# A minibinder against an Enterobacterales glycoside hydrolase family protein

The surface the binder covers is mostly helical, with a few loop residues alongside. It belongs to a glycoside hydrolase family protein from Enterobacterales, possibly a single domain of it, and the 91-residue binder meets it with strands and loops. Every structure and binding verdict here is computed, not measured.

Target sequence: TQQQVDILVKVPFDDKTKASLYSFTFNVGTSAFARSTLLKKLNAGDQYGACEEMKRWVYAGGSVWRGLVSRRDAESALCHGNL

Starting binder: SEEELRERLVKIAIELVKEILKSKGYDVSDLIVKGPNKEYGVIVTVSLGKLIFDVAAFLIKNTNIALFIIFWYEEGEEEGDAKLVEVDLSN

The predicted pose of the binder on its target:
Amino acid sequence: TQQQVDILVKVPFDDKTKASLYSFTFNVGTSAFARSTLLKKLNAGDQYGACEEMKRWVYAGGSVWRGLVSRRDAESALCHGNL
Amino acid sequence: SEEELRERLVKIAIELVKEILKSKGYDVSDLIVKGPNKEYGVIVTVSLGKLIFDVAAFLIKNTNIALFIIFWYEEGEEEGDAKLVEVDLSN
Repeated sequence: TQQQVDILVKVPFDDKTKASLYSFTFNVGTSAFARSTLLKKLNAGDQYGACEEMKRWVYAGGSVWRGLVSRRDAESALCHGNL
Repeated sequence: SEEELRERLVKIAIELVKEILKSKGYDVSDLIVKGPNKEYGVIVTVSLGKLIFDVAAFLIKNTNIALFIIFWYEEGEEEGDAKLVEVDLSN
């Protein structure tokens, strides 16, 4: 459920950011999200920095995947409220 | 209702995937759909052979605008792509 993200995020966040976080967390997993610098920045009120942290999550199997770069760019844009 | 909204979002997600596949020349008659995964909102996985599509759908509160984050890749490959789509659910 979305409850895991909602429990971990301690600050208000709008619907576009919420959608981005759900997509991100589904892909990377709740455990990774819970330990992330992204979540730390978000809970410290640094939403811009949190949305930028998403872009770092582009590795699979030890290398950068272009598909993940594309996904993170889309998720970051949505997180910032850009569409 | 929440269930009616979820069913509608799933149907739209599948149609968006079909549109992408058709634009690339694929026959969409043999799609396999898994989900929705309710743990993270509405998540639908659609596959055709080795192609995997991962669609996250969300309704913006107090609007009729639904957001679809569509990610796809081929199993075993490092290549993939993503698309953001807004859909107005009003008539």

Each candidate is made from the working design, the best so far, and compared with it.

## Aspartate in place of Glu39, serine in place of Ile43

Binder loop residue Glu39 grazes target Gln2 and Gln3, while Ile43, on strand 2, rests against target Phe26. The short version for this pair: likely worse binding. The model finds no reliable pose, and both mutations are dropped. A polar serine may suit Phe26 poorly, but neither change is tested alone.

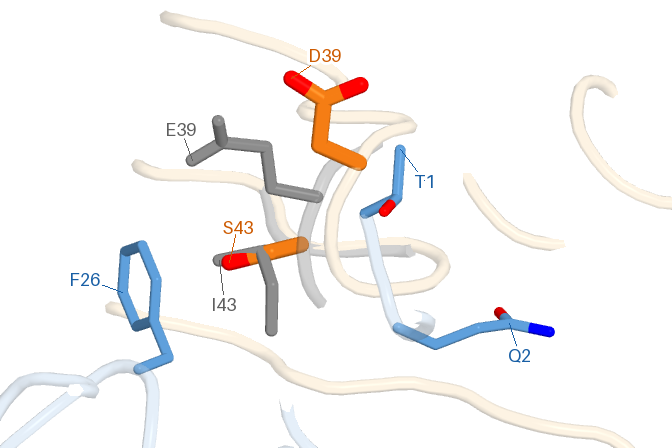
Asp39 and Ser43, laid onto the earlier pose near target Thr1, Gln2 and Phe26, with old side chains gray, new ones orange and target residues blue. These views use one predicted model apiece and draw its polar contacts as dashes; the text counts only contacts that most of the models share.

## Methionine in place of Asp54, aspartate in place of Leu67

The binder's Asp54, on strand 3, forms a salt bridge with target Arg71, and its Leu67, on strand 4, lies against target Leu78. Modelled with the target, this candidate seems a weaker binder. It has no dependable placement and is discarded. Losing the ion pair or putting a charge beside a leucine could each be responsible.

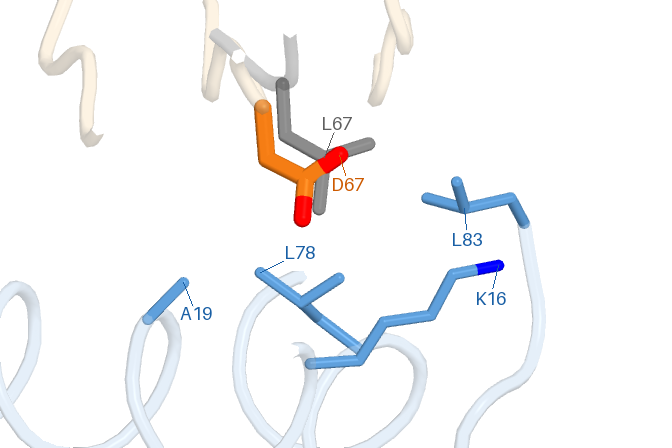
Aspartate in place of Leu67, with target Lys16, Ala19, Leu78 and Leu83.

## Tyrosine in place of Phe71

The binder's Phe71, on strand 4, sits against target Gly67 and Arg71. The predicted interface is more stable after this mutation. Tyrosine keeps those contacts and also reaches target Leu68, probably because it extends the ring that covers the small glycine. This becomes the working design.

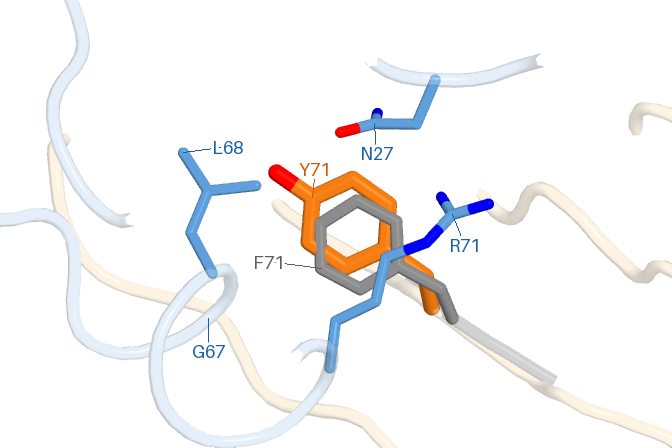
Tyrosine in place of Phe71, with target Asn27, Gly67, Leu68 and Arg71.

## Threonine in place of Tyr71

The binder's Tyr71 covers target Gly67, Leu68 and Arg71. With threonine, predicted binding goes down. No trustworthy pose emerges, and a short, branched side chain presumably cannot span the same surface. Tyrosine stays.

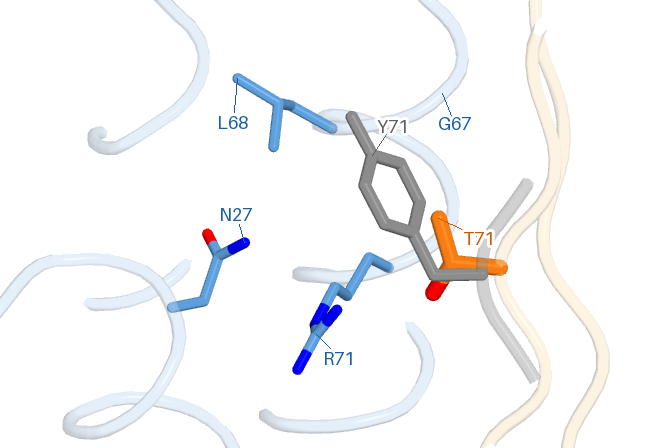
Threonine in place of Tyr71, with target Asn27, Gly67, Leu68 and Arg71.

## Proline in place of Glu86

Glu86, on the binder's strand 5, leans on target Leu83. In short, binding is predicted to be worse. The complex cannot be modelled with confidence, perhaps because proline lacks a backbone amide hydrogen and tends to distort strands. Glutamate stays.

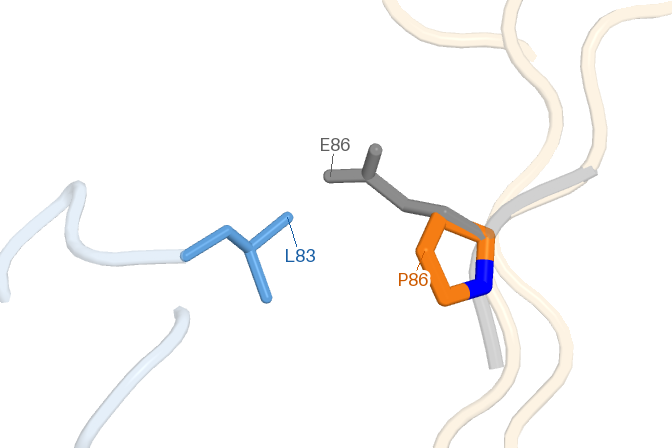
Proline in place of Glu86, laid onto the earlier pose beside target Leu83.

## Arginine in place of Tyr40

Binder loop residue Tyr40 only brushes target Gln2. The modelled candidate appears to be a much weaker binder. It lacks a reliable pose, and so light a contact does not explain the size of the loss. Tyrosine is retained.

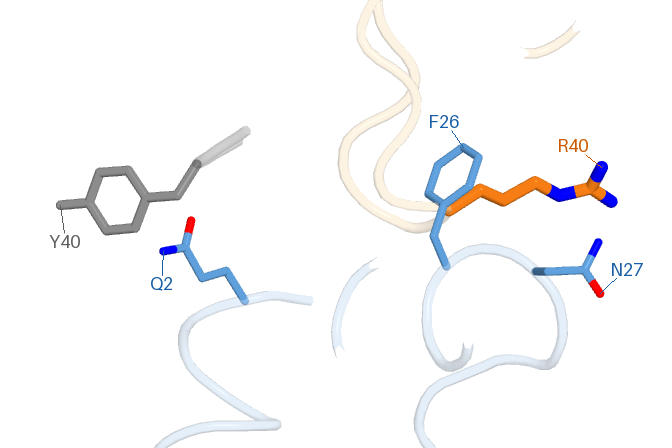
Arginine in place of Tyr40, laid onto the earlier pose near target Gln2, Phe26 and Asn27.

## Methionine in place of Leu84

The binder's Leu84, on strand 5, nestles against target Leu78 and Leu83. The interface with methionine is predicted to be far less stable. No convincing pose is found, so leucine stays. Both residues are hydrophobic, which suggests that shape matters: a flexible, unbranched chain may fill this patch poorly.

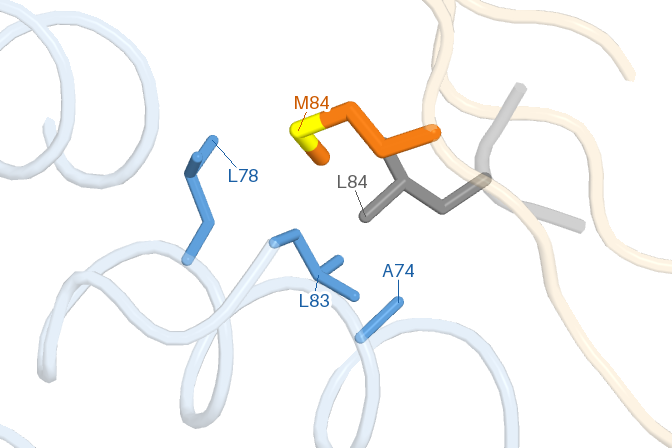
Methionine in place of Leu84, with target Ala74, Leu78 and Leu83.

## Aspartate in place of Lys61

Binder loop residue Lys61 hydrogen-bonds through its backbone to target Asp15. Predicted binding falls sharply with aspartate. The pose becomes uncertain, and lysine is kept. Aspartate could make the same backbone bond, so repulsion from the negative Asp15 is a plausible cause.

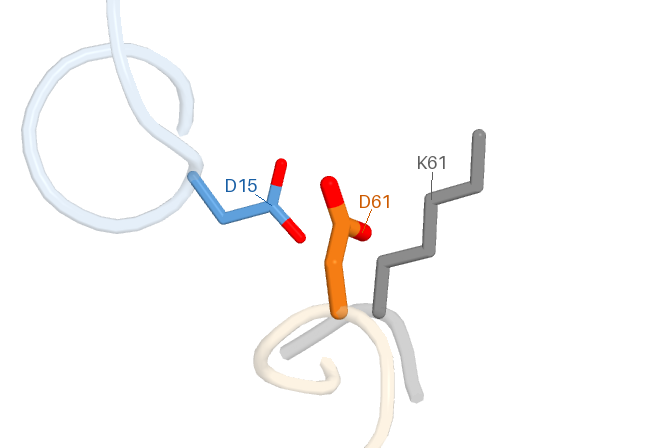
Aspartate in place of Lys61, laid onto the earlier pose beside target Asp15.

## Glutamine in place of Asp54

In the working design's model, binder Asp54 has no consistent target contact, despite its salt bridge at the start. The short version for glutamine: binding is predicted to improve. Gln54 lies against target Phe26 and hydrogen-bonds to target Arg71, its longer, neutral side chain apparently suiting both.

Elsewhere, binder Tyr40 meets target Thr1, and binder Glu79 forms a salt bridge with target Arg66, although binder Lys61 comes close to the like-charged target Lys18. Gln54 is carried forward.

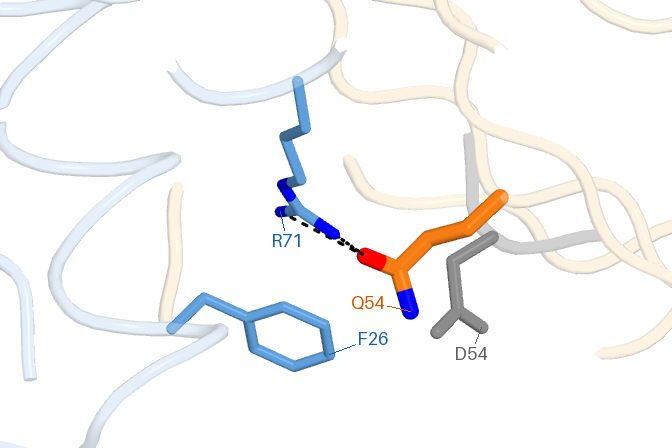
Glutamine in place of Asp54, with target Phe26 and Arg71.

## Asparagine in place of Glu78

Binder loop residue Glu78 rests on target Trp65. In the modelled complex, the candidate seems about the same as a binder. Asn78 hydrogen-bonds to the backbone of target Val64 and Arg66, and binder Lys61 is no longer close to target Lys18. The new bonds may simply replace the old packing, and the working design is unchanged.

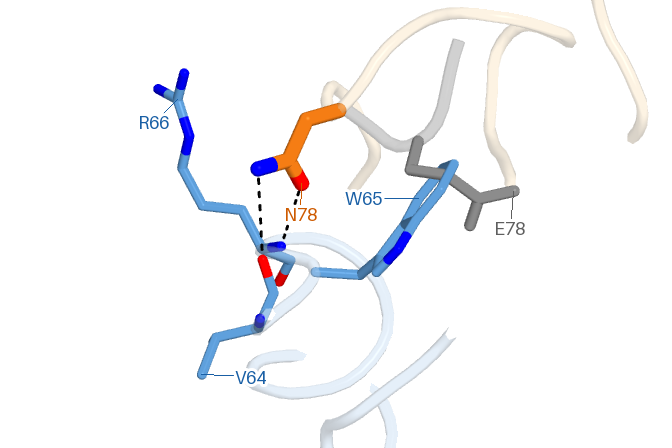
Asparagine in place of Glu78, with target Val64, Trp65 and Arg66.

## Methionine in place of Ala56, leucine in place of Ile69

The binder's Ala56, on strand 3, makes no lasting contact here, while its Ile69, on strand 4, touches target Leu78. The computed interface is more stable with this pair. Met56 reaches target Tyr22, Ser23 and Phe26, whereas Leu69 only skims target Ser23, Ala74 and Glu75. Methionine may fill a space that alanine leaves open, but the two effects cannot be separated. Both join the working design.

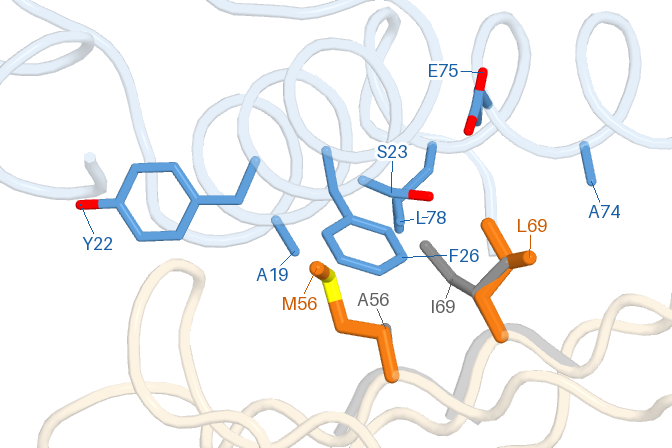
Met56 and Leu69, with target Ala19, Tyr22, Ser23, Phe26, Ala74, Glu75 and Leu78.

## Arginine in place of Leu67

The binder's Leu67 now lightly touches target Lys16, Leu78 and Leu83. With arginine, expected binding drops steeply. No reliable pose remains, and leucine stays. The earlier candidate containing Asp67 also loses ground, which fits a leucine-lined patch that disfavors either charge; Lys16 may repel arginine as well.

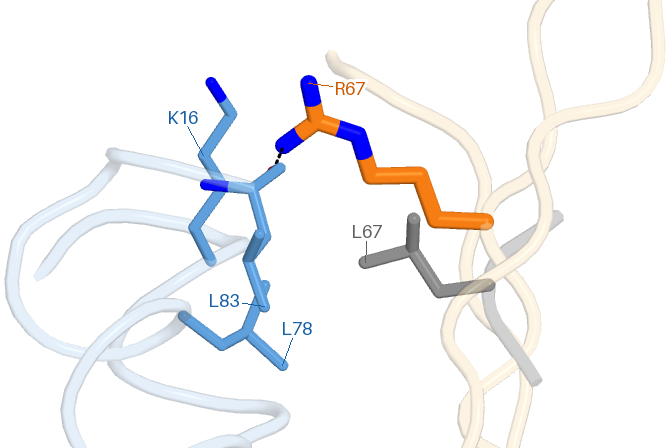
Arginine in place of Leu67, with target Lys16, Leu78 and Leu83.

## Leucine in place of Tyr71

The binder's Tyr71 lies over target Gly67 and Arg71. In brief, the prediction is much worse binding. The model cannot settle on a placement, and tyrosine stays. Taken with the threonine result, this suggests that the site needs a flat aromatic ring and that hydrophobicity alone is insufficient.

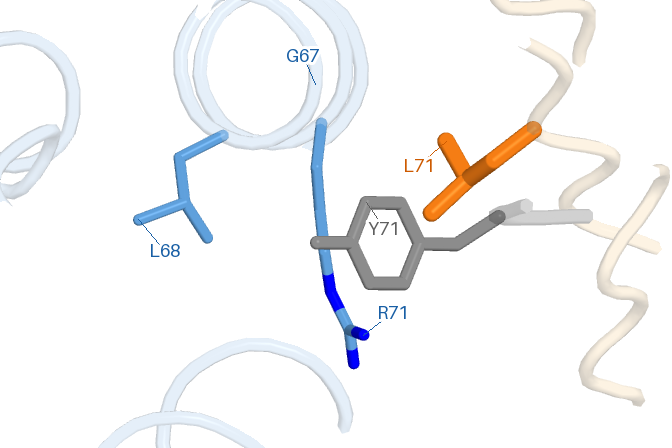
Leucine in place of Tyr71, with target Gly67, Leu68 and Arg71.

## Glutamate in place of Arg6, asparagine in place of Glu78

Arg6, on the binder's helix 1, has no regular target contact. Binder Glu78 hydrogen-bonds to target Ser63, rests on Trp65 and shares a backbone bond with Arg66. Modelled in complex, this candidate looks like a stronger binder.

Glu6 also stays clear of the target, while Asn78 bonds to the backbone of target Val64 and Arg66 and keeps the Trp65 contact. Binder Glu39 and Met56 pick up target Thr1 and Ala19, respectively, and binder Glu79 loses its salt bridge. Asn78 alone makes little difference in an earlier design, so the gain may involve Glu6 or the changed background; the contacts do not settle it. Both mutations are carried forward.

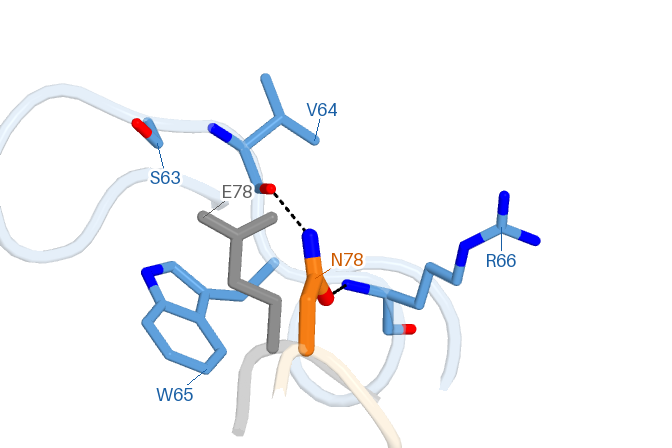
Asparagine in place of Glu78, with target Ser63, Val64, Trp65 and Arg66.

## Phenylalanine in place of Glu77, histidine in place of Asp81

Binder loop residue Glu77 grazes target Trp65, and Asp81, on strand 5, hydrogen-bonds to target Ser70. The predicted interface is far less stable after these mutations. Phe77 still only grazes Trp65, and His81 hardly reaches Ser70.

Binder Ala82 also loses Ser70, and binder Asn78 trades its side-chain bonds for backbone bonds to target Arg66 and Gly67. Binder Ile60 gains target Asp15. Disruption around Ser70 may outweigh that gain, though either mutation could be responsible. Neither is kept.

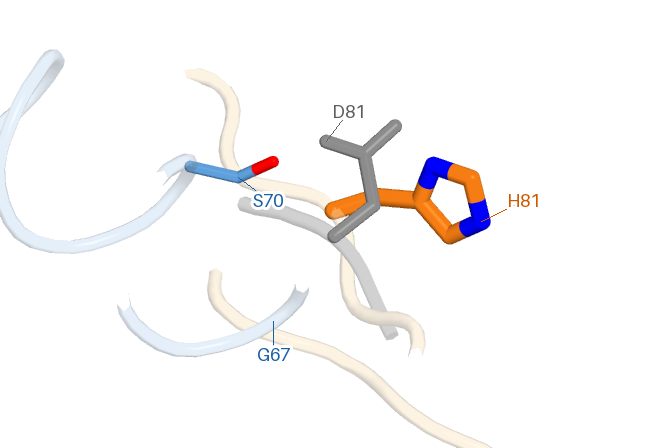
Histidine in place of Asp81, with target Gly67 and Ser70.

## Valine in place of Glu39, threonine in place of Tyr71

Binder Glu39 touches target Thr1 and shares a backbone hydrogen bond with Gln2, while binder Tyr71 covers target Gly67 and Arg71. Predicted binding goes down a long way. Val39 holds no stable contact, and Thr71 touches and hydrogen-bonds to Arg71 but leaves Gly67 uncovered.

Binder Tyr40 loses its bond to target Thr1 and its contact with Thr25, although binder Gln54 regains target Phe26. Threonine is already unfavorable alone, and the loosened loop may add to the cost. Both are rejected.

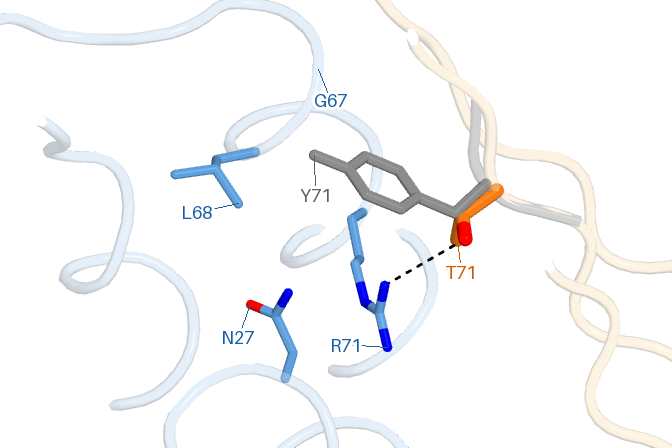
Threonine in place of Tyr71, with target Asn27, Gly67, Leu68 and Arg71.

## Isoleucine in place of Leu84

Here the binder's Leu84 contacts target Leu78. The short version for isoleucine: better predicted binding. Ile84 reaches target Ala74, Leu78 and Leu83, while binder Tyr40 slips off target Tyr22. Isoleucine's branch near the backbone suits a strand and may fit this patch more snugly than leucine or methionine. It enters the working design.

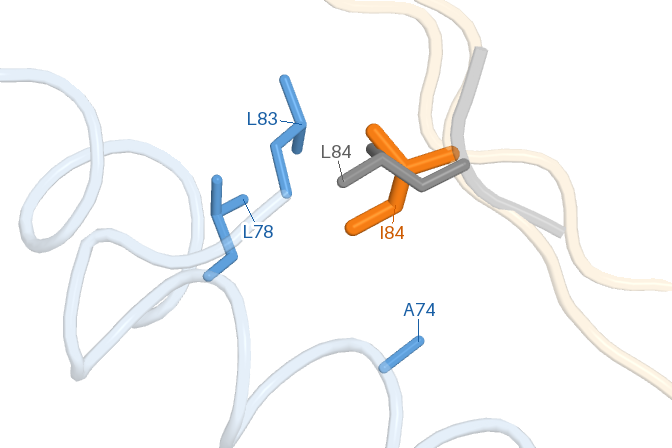
Isoleucine in place of Leu84, with target Ala74, Leu78 and Leu83.

## Alanine in place of Ile43

The binder's Ile43 sits against target Phe26. The modelled candidate seems much the same as a binder. Ala43 still touches Phe26, so bulk appears unnecessary here. Binder Tyr40 regains target Tyr22 as binder Met56 loses it, and binder Leu67 leaves target Leu78. The working design keeps isoleucine.

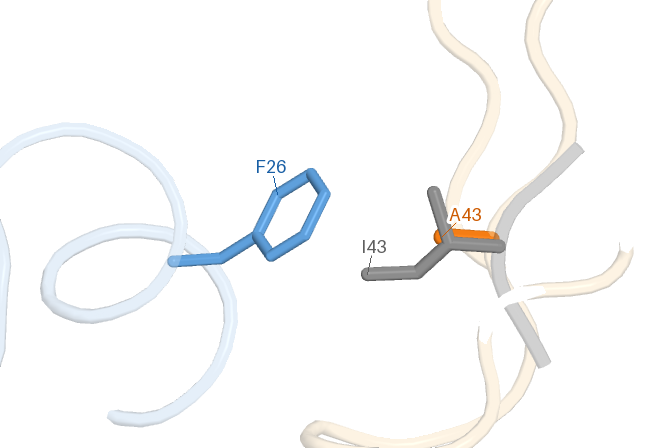
Alanine in place of Ile43, with target Phe26.

## Tyrosine in place of Gln54, lysine in place of Leu69

Binder Gln54 hydrogen-bonds to target Arg71, and binder Leu69 lies against target Leu78. The interface is expected to be far less stable with this pair. No credible pose results, and both are dropped. Tyrosine may crowd the space beside Arg71, or lysine may bury a charge against Leu78.

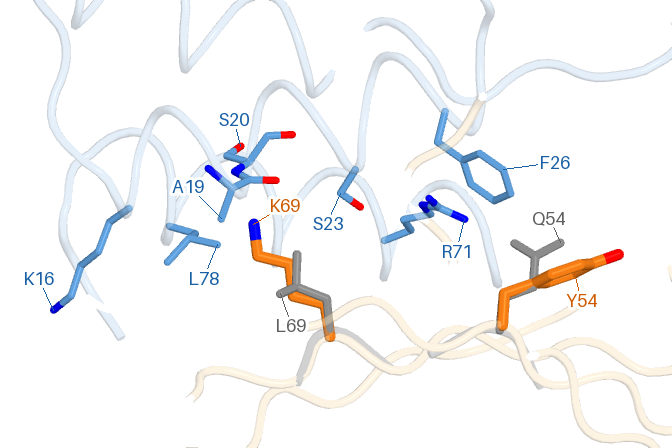
Tyr54 and Lys69, laid onto the earlier pose near target Lys16, Ala19, Ser20, Ser23, Phe26, Arg71 and Leu78.

## The final design

The best design is the candidate that introduces Ile84, and it also carries Glu6, Gln54, Met56, Leu69, Tyr71 and Asn78. It is predicted to bind far better than the start, with a confidently modelled interface.

Final binder: SEEELEERLVKIAIELVKEILKSKGYDVSDLIVKGPNKEYGVIVTVSLGKLIFQVMAFLIKNTNIALFLIYWYEEGENEGDAKIVEVDLSN

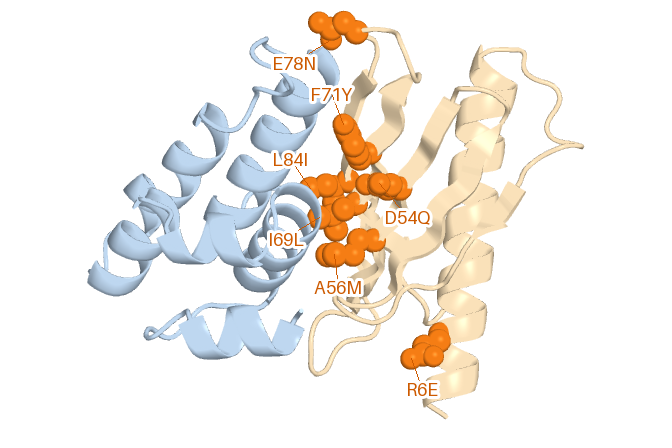
The final complex, with the target pale blue, the binder pale orange and side chains that differ from the start as orange spheres.

## What the predictions favor

The predictions favor an aromatic ring at binder position 71, preferably tyrosine, over target Gly67 and Arg71, with glutamine at binder position 54 hydrogen-bonding to that arginine. The target's Ala74, Leu78 and Leu83 patch suits branched hydrophobic residues: binder Ile84, alongside Leu67 and Leu69. Binder Met56 and Phe58 cover the helix around target Ala19 and Tyr22, though neither is tested alone. Binder position 43 accepts isoleucine or alanine against target Phe26.

Polar contacts complete the modelled interface. Binder Glu39 and Tyr40 hold the target's N-terminus, with Tyr40 also reaching target Thr25, Phe26 and Thr30. Binder Lys61 bonds to target Asp15, binder Asn78 and Glu79 engage target Val64 through Arg66, and binder Asp81 bonds to target Ser70.

On the binder, the predictions argue against threonine or leucine at 71, methionine at 84, proline at 86, aspartate at 61 and arginine at 40 or 67. Other charges facing target Leu78, and loss of the bond to target Ser70, also look unfavorable, although that evidence comes only from paired mutations.